# Antibody Fv designs against a DUF86 domain-containing protein

The target is a DUF86 domain-containing protein. The site is formed by helices and a short loop, and it mixes many charged side chains with a few hydrophobic ones.

Target sequence: MDENRVLRIIDKIDKYLDELNSIIPKTYDEYEISISYKRACERLLQISLESVLDICNLLISSLKLGLPSDEEDGFKKLAAKKIISEKMRLKLIEMKKMRNVLVHRYGEIKDAEVYDSLTENLEDFETFKEEILKFLKRK

Starting Fv: VH: QITLKESGPTLVKPTQTLTLTCTFSGFSLAKAAVAVSWIRQPPGKALEWLASIYSINLNYYNPSLKSRLTVTKDTSKNQVVLTMTNMDPVDTATYYCAREKSNSFDYWGQGTLVTVSS VL: DIQMTQSPSSLSTSVGDRVTITCRASQDVGDWFAWYQQKPGKAPKLLIYDADTLQSGVASRFSGSGSGTDFTFTISSLQPEDVATYFCQQGWSESDTFGQGTKLEIK

This is the structural model for those sequences.
């Protein structure tokens, strides 16, 4: 398994979260009226979520955990192998839902949902990184 | 300094609802990869985990007590509230709030003894 | 729920002795595993997390080992202040569970 690929993706997540934390408006009202902040925050959140999922897929493939039937089955495989905790598996399901909101633009994105994720759920990225780094350290 | 403190009634009657508040300082539930958890200990017995709250949208509950438990937070006040319905004498215990980090409980409140009796 | 079984339930030994406490999980918990010290009337104190990592500010005579289902806690040289009850805990599953405790006393 190429640990350096996983570590490079973690470094990207760190960079994206630093950029997000520097630009998130303090209030929803400031967020809602600024097209520039909305597009930047949406994009940074999207690529951060995709990077988390890329790590999951990379580990499933490189460790030969079997072809998952869907993304959530992939998370189950990671948890069953003790790569992540069951607590993290539940967090990944919520992360996947937010990524799908940002990707599927057949209607207007609900700005309040995105802002809630930006202000309340960014800590889940840090927890994910900690569990992956712990796994890599054991190997 | 990281601190947590439990507050609420110390005596409740059977069938009543218990409400406990955890007030904490030295960390924020909104910024760190931590949770606030409720854990109880009946006199002379093992610790029993009740619930954990990370963000508004992510709560975990002990499956054997899930129908009786609700945990909420007020991040502006650094408070977490536990509600437990239909109290019974077997629920007599010291109730702790604790910070969960890396799936372990690194800081604990002093605990509050809750007695359930007629 | 993952059940945690500690052994022994109580232990009486002398200052300077090596103390060993074991804990068995009913299912594989990886290394999401911790040890706590609790003195009478006090809240538990975290000693070891991630099965073998010493918490900051904890004396080096305390150590932990194991992974999966079998875990060991060791005090290399018992001190008078180590009189307490010791608990194990798994943190892998959604539902955290604790061992029943081991009461440690000095002869």

The structures and binding outcomes described here are computed predictions, with no affinity measurements behind them. The prefixes H: and L: mark the binder's heavy and light chains, and unprefixed residues belong to the target. Numbering is sequential along each chain and follows no antibody scheme. Each design is made from, and compared with, the baseline, meaning the best design so far.

## L:Trp32→Ile and L:Ser93→Asp

Combining L:Trp32→Ile with L:Ser93→Asp is predicted to weaken binding. In the starting Fv, L:Trp32 in CDR-L1 lies against Lys82, Ile84, Ser85, Glu131 and Lys134, spanning the target's loop and a helix. L:Ser93 in CDR-L3 only grazes Glu86 and Lys87. The variant cannot be placed reliably on the target, and although losing the ring is a plausible cause, the two substitutions are not separated here.

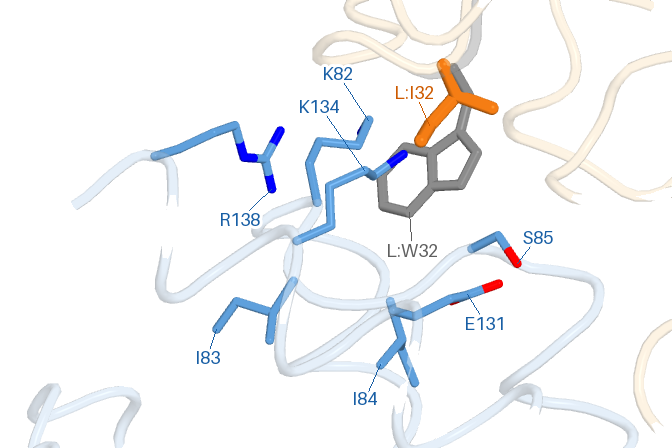
L:Trp32→Ile is laid onto the baseline pose near Ile84, Ser85 and Lys134, with the old side chain gray, the new one orange and target residues blue. Here and below, any dashes link polar atoms that lie close in one sampled model; the text follows the consensus of the predictions, so the two can differ.

## L:Trp32→Val

With L:Trp32→Val alone, the Fv is expected to be a weaker binder. Again the model gives no dependable binding geometry. A short, branched side chain probably cannot cover the surface that a flat aromatic ring does. The starting Fv remains the baseline.

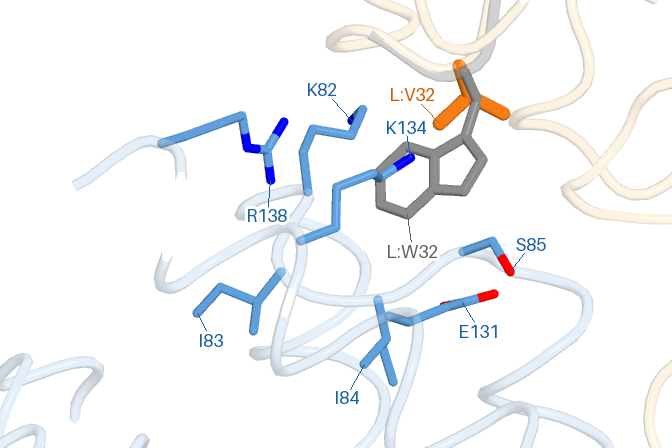
L:Trp32→Val is overlaid on the baseline pose beside Ile84, Ser85, Glu131 and Lys134.

## H:Tyr60→Leu

The H:Tyr60→Leu design is predicted to bind much more tightly and becomes the baseline. In CDR-H2, the tyrosine rests against Lys87 and Leu90 and hydrogen-bonds to the Lys87 backbone, whereas leucine hardly reaches either. Nearby, H:Leu58 shifts from Lys91 to Leu90, and H:Asn103 gains a hydrogen bond to Ser85. The smaller residue may let its neighbours settle better, but the contacts do not fully explain so large a gain.

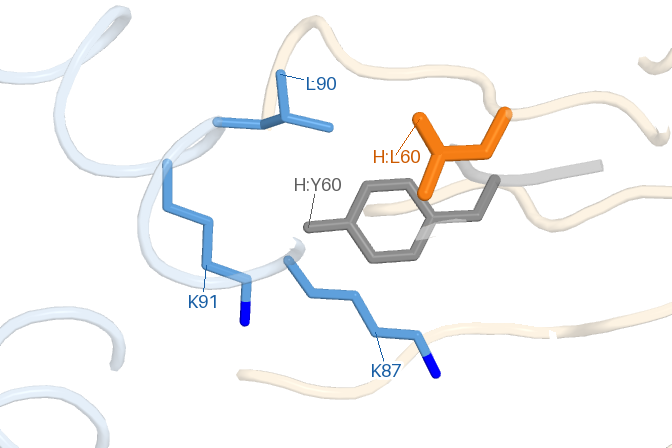
H:Tyr60→Leu is shown with Lys87, Leu90 and Lys91.

## H:Ala33→Met and L:Trp92→Asp

H:Ala33→Met with L:Trp92→Asp is predicted to weaken binding greatly, and neither is kept. In CDR-H1, methionine adds Lys91 and Asp124 to alanine's contact with Glu123. In CDR-L3, aspartate forms a salt bridge to Lys82 and backbone hydrogen bonds to Glu86 and Lys87, but gives up tryptophan's packing across Ala79, Lys82, Ser85 and Glu86. Polar bonds may be a poor exchange for that broad surface, though the methionine could also contribute.

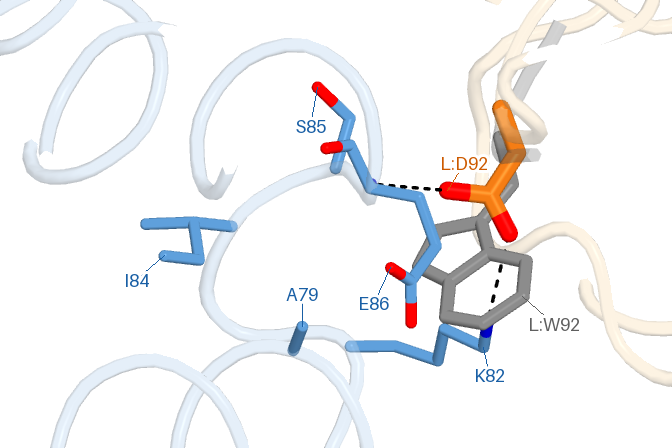
L:Trp92→Asp is shown among Ala79, Lys82, Ser85 and Glu86.

## L:Gly30→Ala and L:Trp32→Tyr

The design carrying L:Gly30→Ala and L:Trp32→Tyr is expected to be a stronger binder, so both carry forward. Tyrosine keeps the ring contacts with Ile84, Ser85, Glu131 and Lys134, and adds hydrogen bonds to Glu131 and the Ser85 backbone. It loses Lys82, which the new alanine meets more fully than glycine does. H:Asn103 switches its hydrogen bond from Ser85 to Glu131. A ring with a hydroxyl appears to suit this partly polar patch, although the gain belongs to the pair.

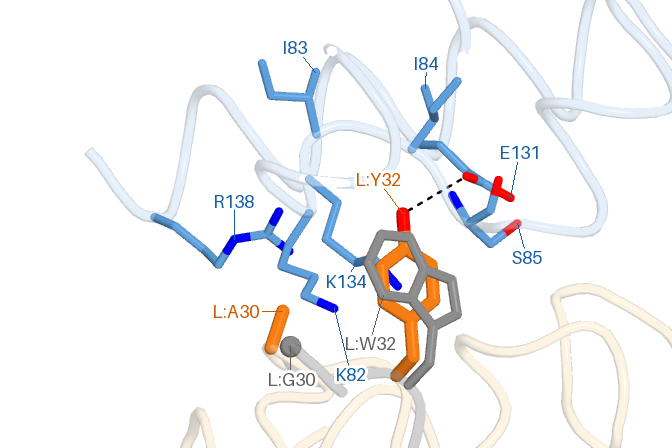
L:Trp32→Tyr and L:Gly30→Ala appear with Lys82, Ser85, Glu131 and Lys134.

## L:Trp92→Tyr and L:Asp96→Ser

With L:Trp92→Tyr and L:Asp96→Ser, the Fv is predicted to bind more weakly. Tyrosine retains much of tryptophan's packing, but its hydrogen bond goes to the backbone of Ala79 instead of Ile84. Serine replaces the CDR-L3 salt bridge to Lys87 with a hydrogen bond, and L:Asp28 loses its backbone bond to Lys82. Either the smaller ring or the missing charge could be responsible. The baseline stands.

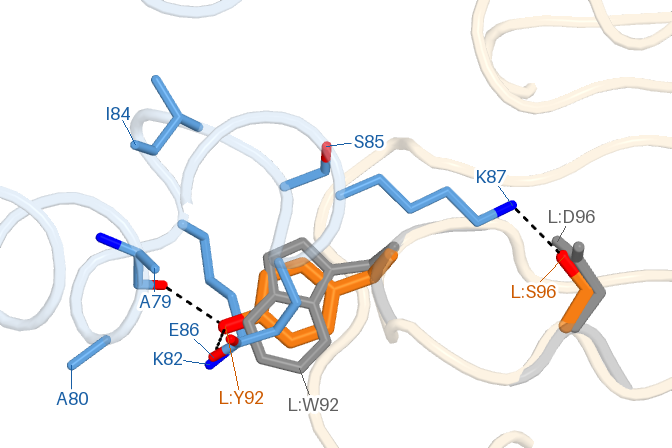
L:Trp92→Tyr and L:Asp96→Ser appear with Ala79, Lys82, Glu86 and Lys87.

## H:Ala32→Gly and H:Ser102→Lys

Together, H:Ala32→Gly and H:Ser102→Lys are predicted to strengthen binding, and both join the baseline. In CDR-H1, alanine brushes Glu123, while glycine also skims Thr119, Glu120 and Asp124. In CDR-H3, serine and lysine alike make only marginal contact with Glu130. H:Ile56 trades Asn121 for Glu120, and L:Ala30 loses its packing with Lys82. Glycine's flexibility or lysine's attraction to an acidic helix might help, but the contacts show no clear cause.

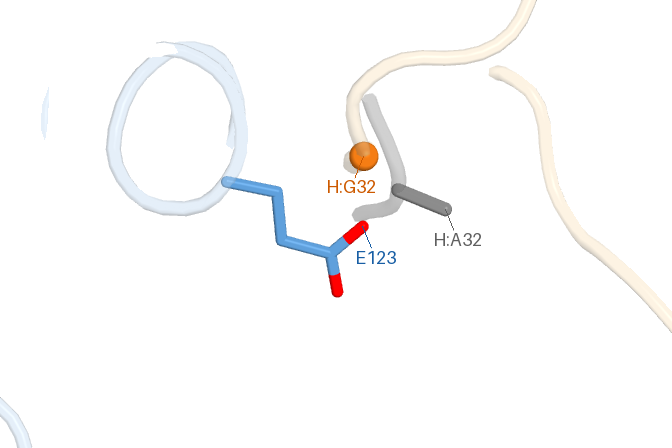
H:Ala32→Gly is shown next to Glu123.

## H:Ile56→Ser and H:Asn103→Glu

The design with H:Ile56→Ser and H:Asn103→Glu is expected to be a weaker binder and is set aside. The CDR-H2 isoleucine sits against Lys91, Glu94 and Glu120, while serine only just reaches Asn121 and Asp124. In CDR-H3, glutamate replaces a lightly contacting neutral residue and puts a negative charge near Glu131. Lost packing and charge repulsion are both plausible costs, despite a new backbone hydrogen bond from L:Gly91 to Lys87.

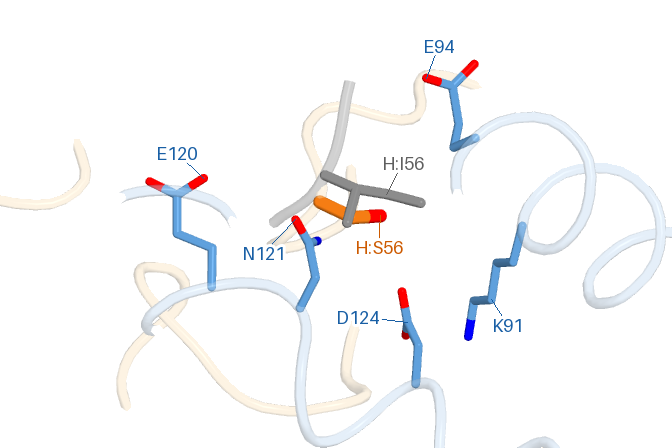
H:Ile56→Ser is shown among Lys91, Glu94, Glu120, Asn121 and Asp124.

## L:Tyr32→Gln and L:Asp96→Gln

Pairing L:Tyr32→Gln with L:Asp96→Gln is predicted to weaken binding severely, leaving the baseline unchanged. No trustworthy complex emerges, so the new contacts are unknown. Glutamine can form hydrogen bonds, but it supplies neither the ring that lies over Ile84 and Ser85 nor the charge that pairs with Lys87.

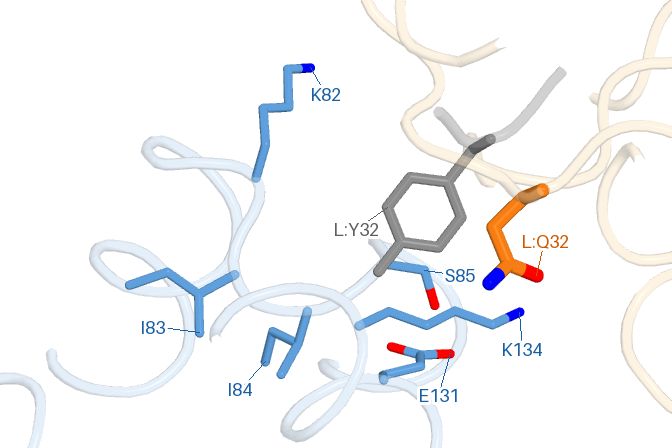
L:Tyr32→Gln appears beside Ile84, Ser85, Glu131 and Lys134.

## H:Lys31→Arg

H:Lys31→Arg is predicted to leave binding about the same and is not adopted. The CDR-H1 lysine grazes Thr119 and Glu120, whereas arginine lies against Glu123 and forms a salt bridge with it. H:Gly32 gains a backbone hydrogen bond to Glu120 as H:Ala33 loses one to Glu123. These changes may offset one another, and salt bridges near solvent often add little.

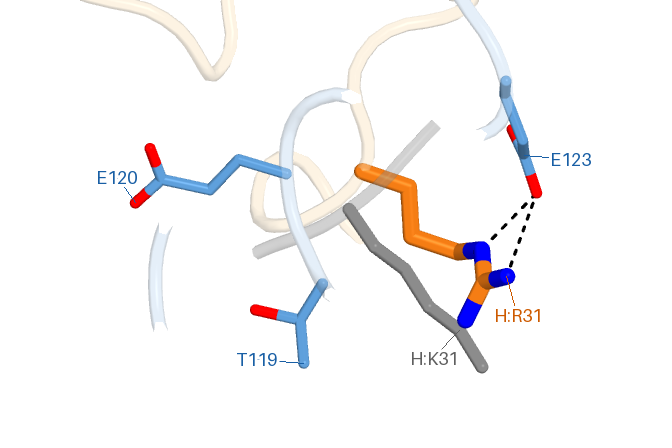
H:Lys31→Arg is shown with Thr119, Glu120 and Glu123.

## H:Tyr54→Met

The H:Tyr54→Met design is predicted to bind more weakly, so the CDR-H2 tyrosine stays. Its ring rests on Lys91, while methionine contacts Lys87 instead. H:Leu60 also gains packing with Lys87, and H:Ile56 loses Glu120. The ring probably gives the hydrocarbon stem of Lys91 a firm surface that flexible methionine does not replace.

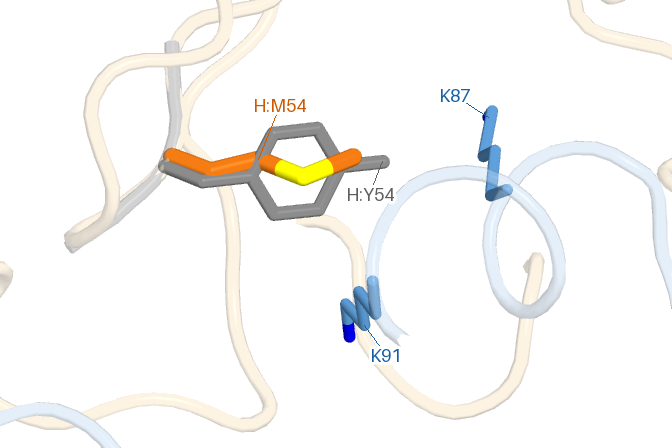
H:Tyr54→Met is shown with Lys87 and Lys91.

## L:Ser93→Arg and L:Glu94→Lys

With L:Ser93→Arg and L:Glu94→Lys, the Fv is expected to be a far weaker binder, and both are dropped. In the baseline, L:Ser93 sits at the edge of Glu86 and Lys87. L:Glu94 contacts Leu90 and makes a backbone hydrogen bond to Glu86, despite their like charges. Reversing that charge might look helpful, but added positive residues could repel Lys87 or crowd the loop. Without a reliable model of this complex, the cause remains uncertain.

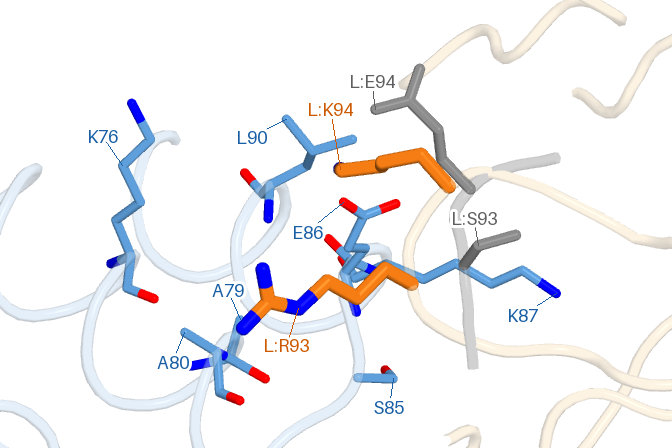
L:Glu94→Lys and L:Ser93→Arg are laid onto the baseline pose near Glu86, Lys87 and Leu90.

## L:Ser93→His and L:Asp96→Glu

L:Ser93→His plus L:Asp96→Glu is predicted to weaken binding sharply and is not kept. Histidine, like serine, scarcely contacts Glu86 and Lys87, and glutamate preserves the Lys87 salt bridge. L:Glu94 loses Leu90 and L:Asp28 loses its backbone bond to Lys82, while other contacts appear. Larger side chains may distort CDR-L3, but the contacts do not account for a drop this large.

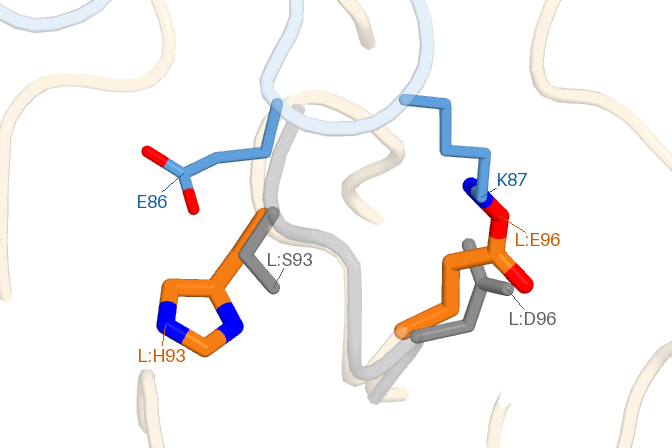
L:Ser93→His and L:Asp96→Glu appear with Glu86 and Lys87.

## H:Ala30→Leu and H:Lys102→Tyr

The design combining H:Ala30→Leu and H:Lys102→Tyr is predicted to bind more weakly, so the baseline holds. In CDR-H1, leucine stays as peripheral to Thr119 and Glu120 as alanine. Tyrosine makes fuller contact with Glu130 but removes a positive charge near it. H:Ala33 loses its backbone bond to Glu123 and H:Ile56 its contact with Glu120, which may outweigh the added packing.

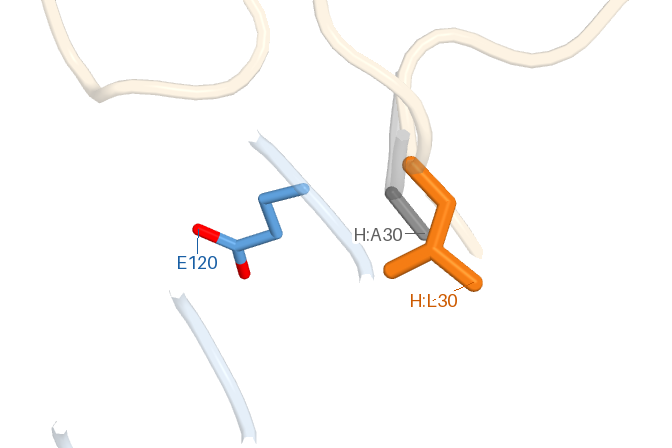
H:Ala30→Leu is shown near Glu120.

## L:Trp92→Arg

On its own, L:Trp92→Arg is predicted to weaken binding greatly, and tryptophan is retained. Arginine keeps the Lys82 contact and the backbone bond with Glu86, and it hydrogen-bonds to the Ala79 backbone. However, it loses the packing against Ala79, Ser85 and Glu86 and the bond to Ile84. H:Ile56, L:Asp28 and L:Asp31 also lose contacts. The broad ring seems important here, and a positive charge beside Lys82 may add to the cost.

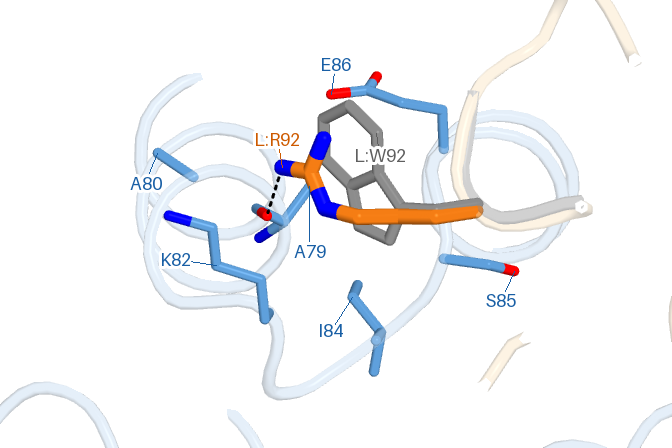
L:Trp92→Arg is shown among Ala79, Lys82, Ile84, Ser85 and Glu86.

## H:Gly32→His and L:Ser93→Tyr

The Fv with H:Gly32→His and L:Ser93→Tyr is expected to be a much weaker binder and is set aside. Both substitutions put rings where small residues lightly meet the target, near Glu123 and near Glu86 and Lys87 respectively. Crowding is plausible, but the modelled placement is too uncertain to show it.

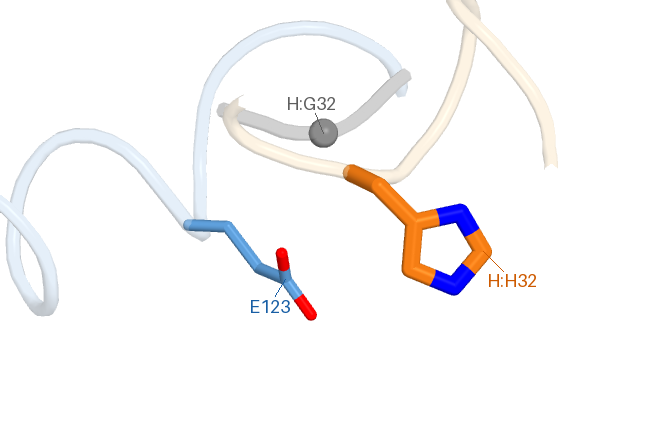
H:Gly32→His is overlaid on the baseline pose beside Glu123.

## The resulting Fv

The best design overall carries H:Ala32→Gly, H:Tyr60→Leu, H:Ser102→Lys, L:Gly30→Ala and L:Trp32→Tyr. It is predicted to bind much more tightly than the starting Fv, and its interface is modelled with confidence.

Final Fv: VH: QITLKESGPTLVKPTQTLTLTCTFSGFSLAKGAVAVSWIRQPPGKALEWLASIYSINLNLYNPSLKSRLTVTKDTSKNQVVLTMTNMDPVDTATYYCAREKKNSFDYWGQGTLVTVSS VL: DIQMTQSPSSLSTSVGDRVTITCRASQDVADYFAWYQQKPGKAPKLLIYDADTLQSGVASRFSGSGSGTDFTFTISSLQPEDVATYFCQQGWSESDTFGQGTKLEIK

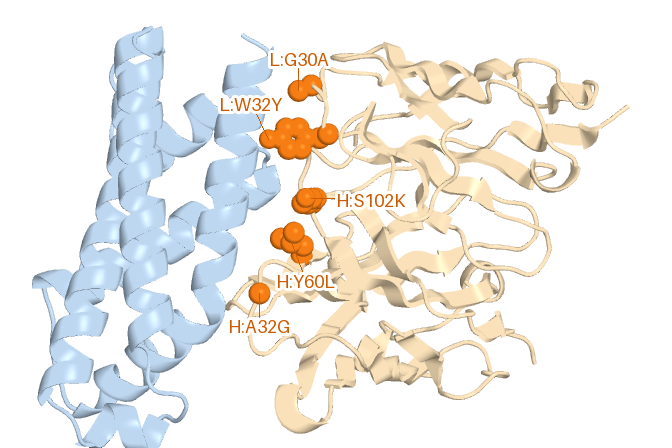
The whole final complex shows the target in pale blue and the binder in pale orange, with side chains that differ from the start as orange spheres.

## What this target wants from a binder

The predictions favor aromatic anchors around the target's Lys82 to Ser85 loop: L:Trp92, and L:Tyr32, whose gain is seen together with L:Ala30. Acidic residues meet the surrounding positive charges. L:Asp96 and H:Glu100 pair with Lys87, L:Asp31 with Lys134 and Arg138, and L:Asp50 with Lys134, although no design isolates these salt bridges.

On the heavy chain, the predictions favor leucine over tyrosine at H:60 and tyrosine over methionine at H:54. Hydrophobic H:Ile56 and H:Leu58 complete the packing around Leu90 and Lys91. H:Gly32 and H:Lys102 are favored as a pair.

The clearest thing to avoid is a non-aromatic residue at L:32 or L:92. Paired substitutions also argue, less directly, against enlarging L:Ser93 or H:Gly32, replacing L:Asp96, making CDR-L3 positive, or placing an acid at H:103 beside Glu131.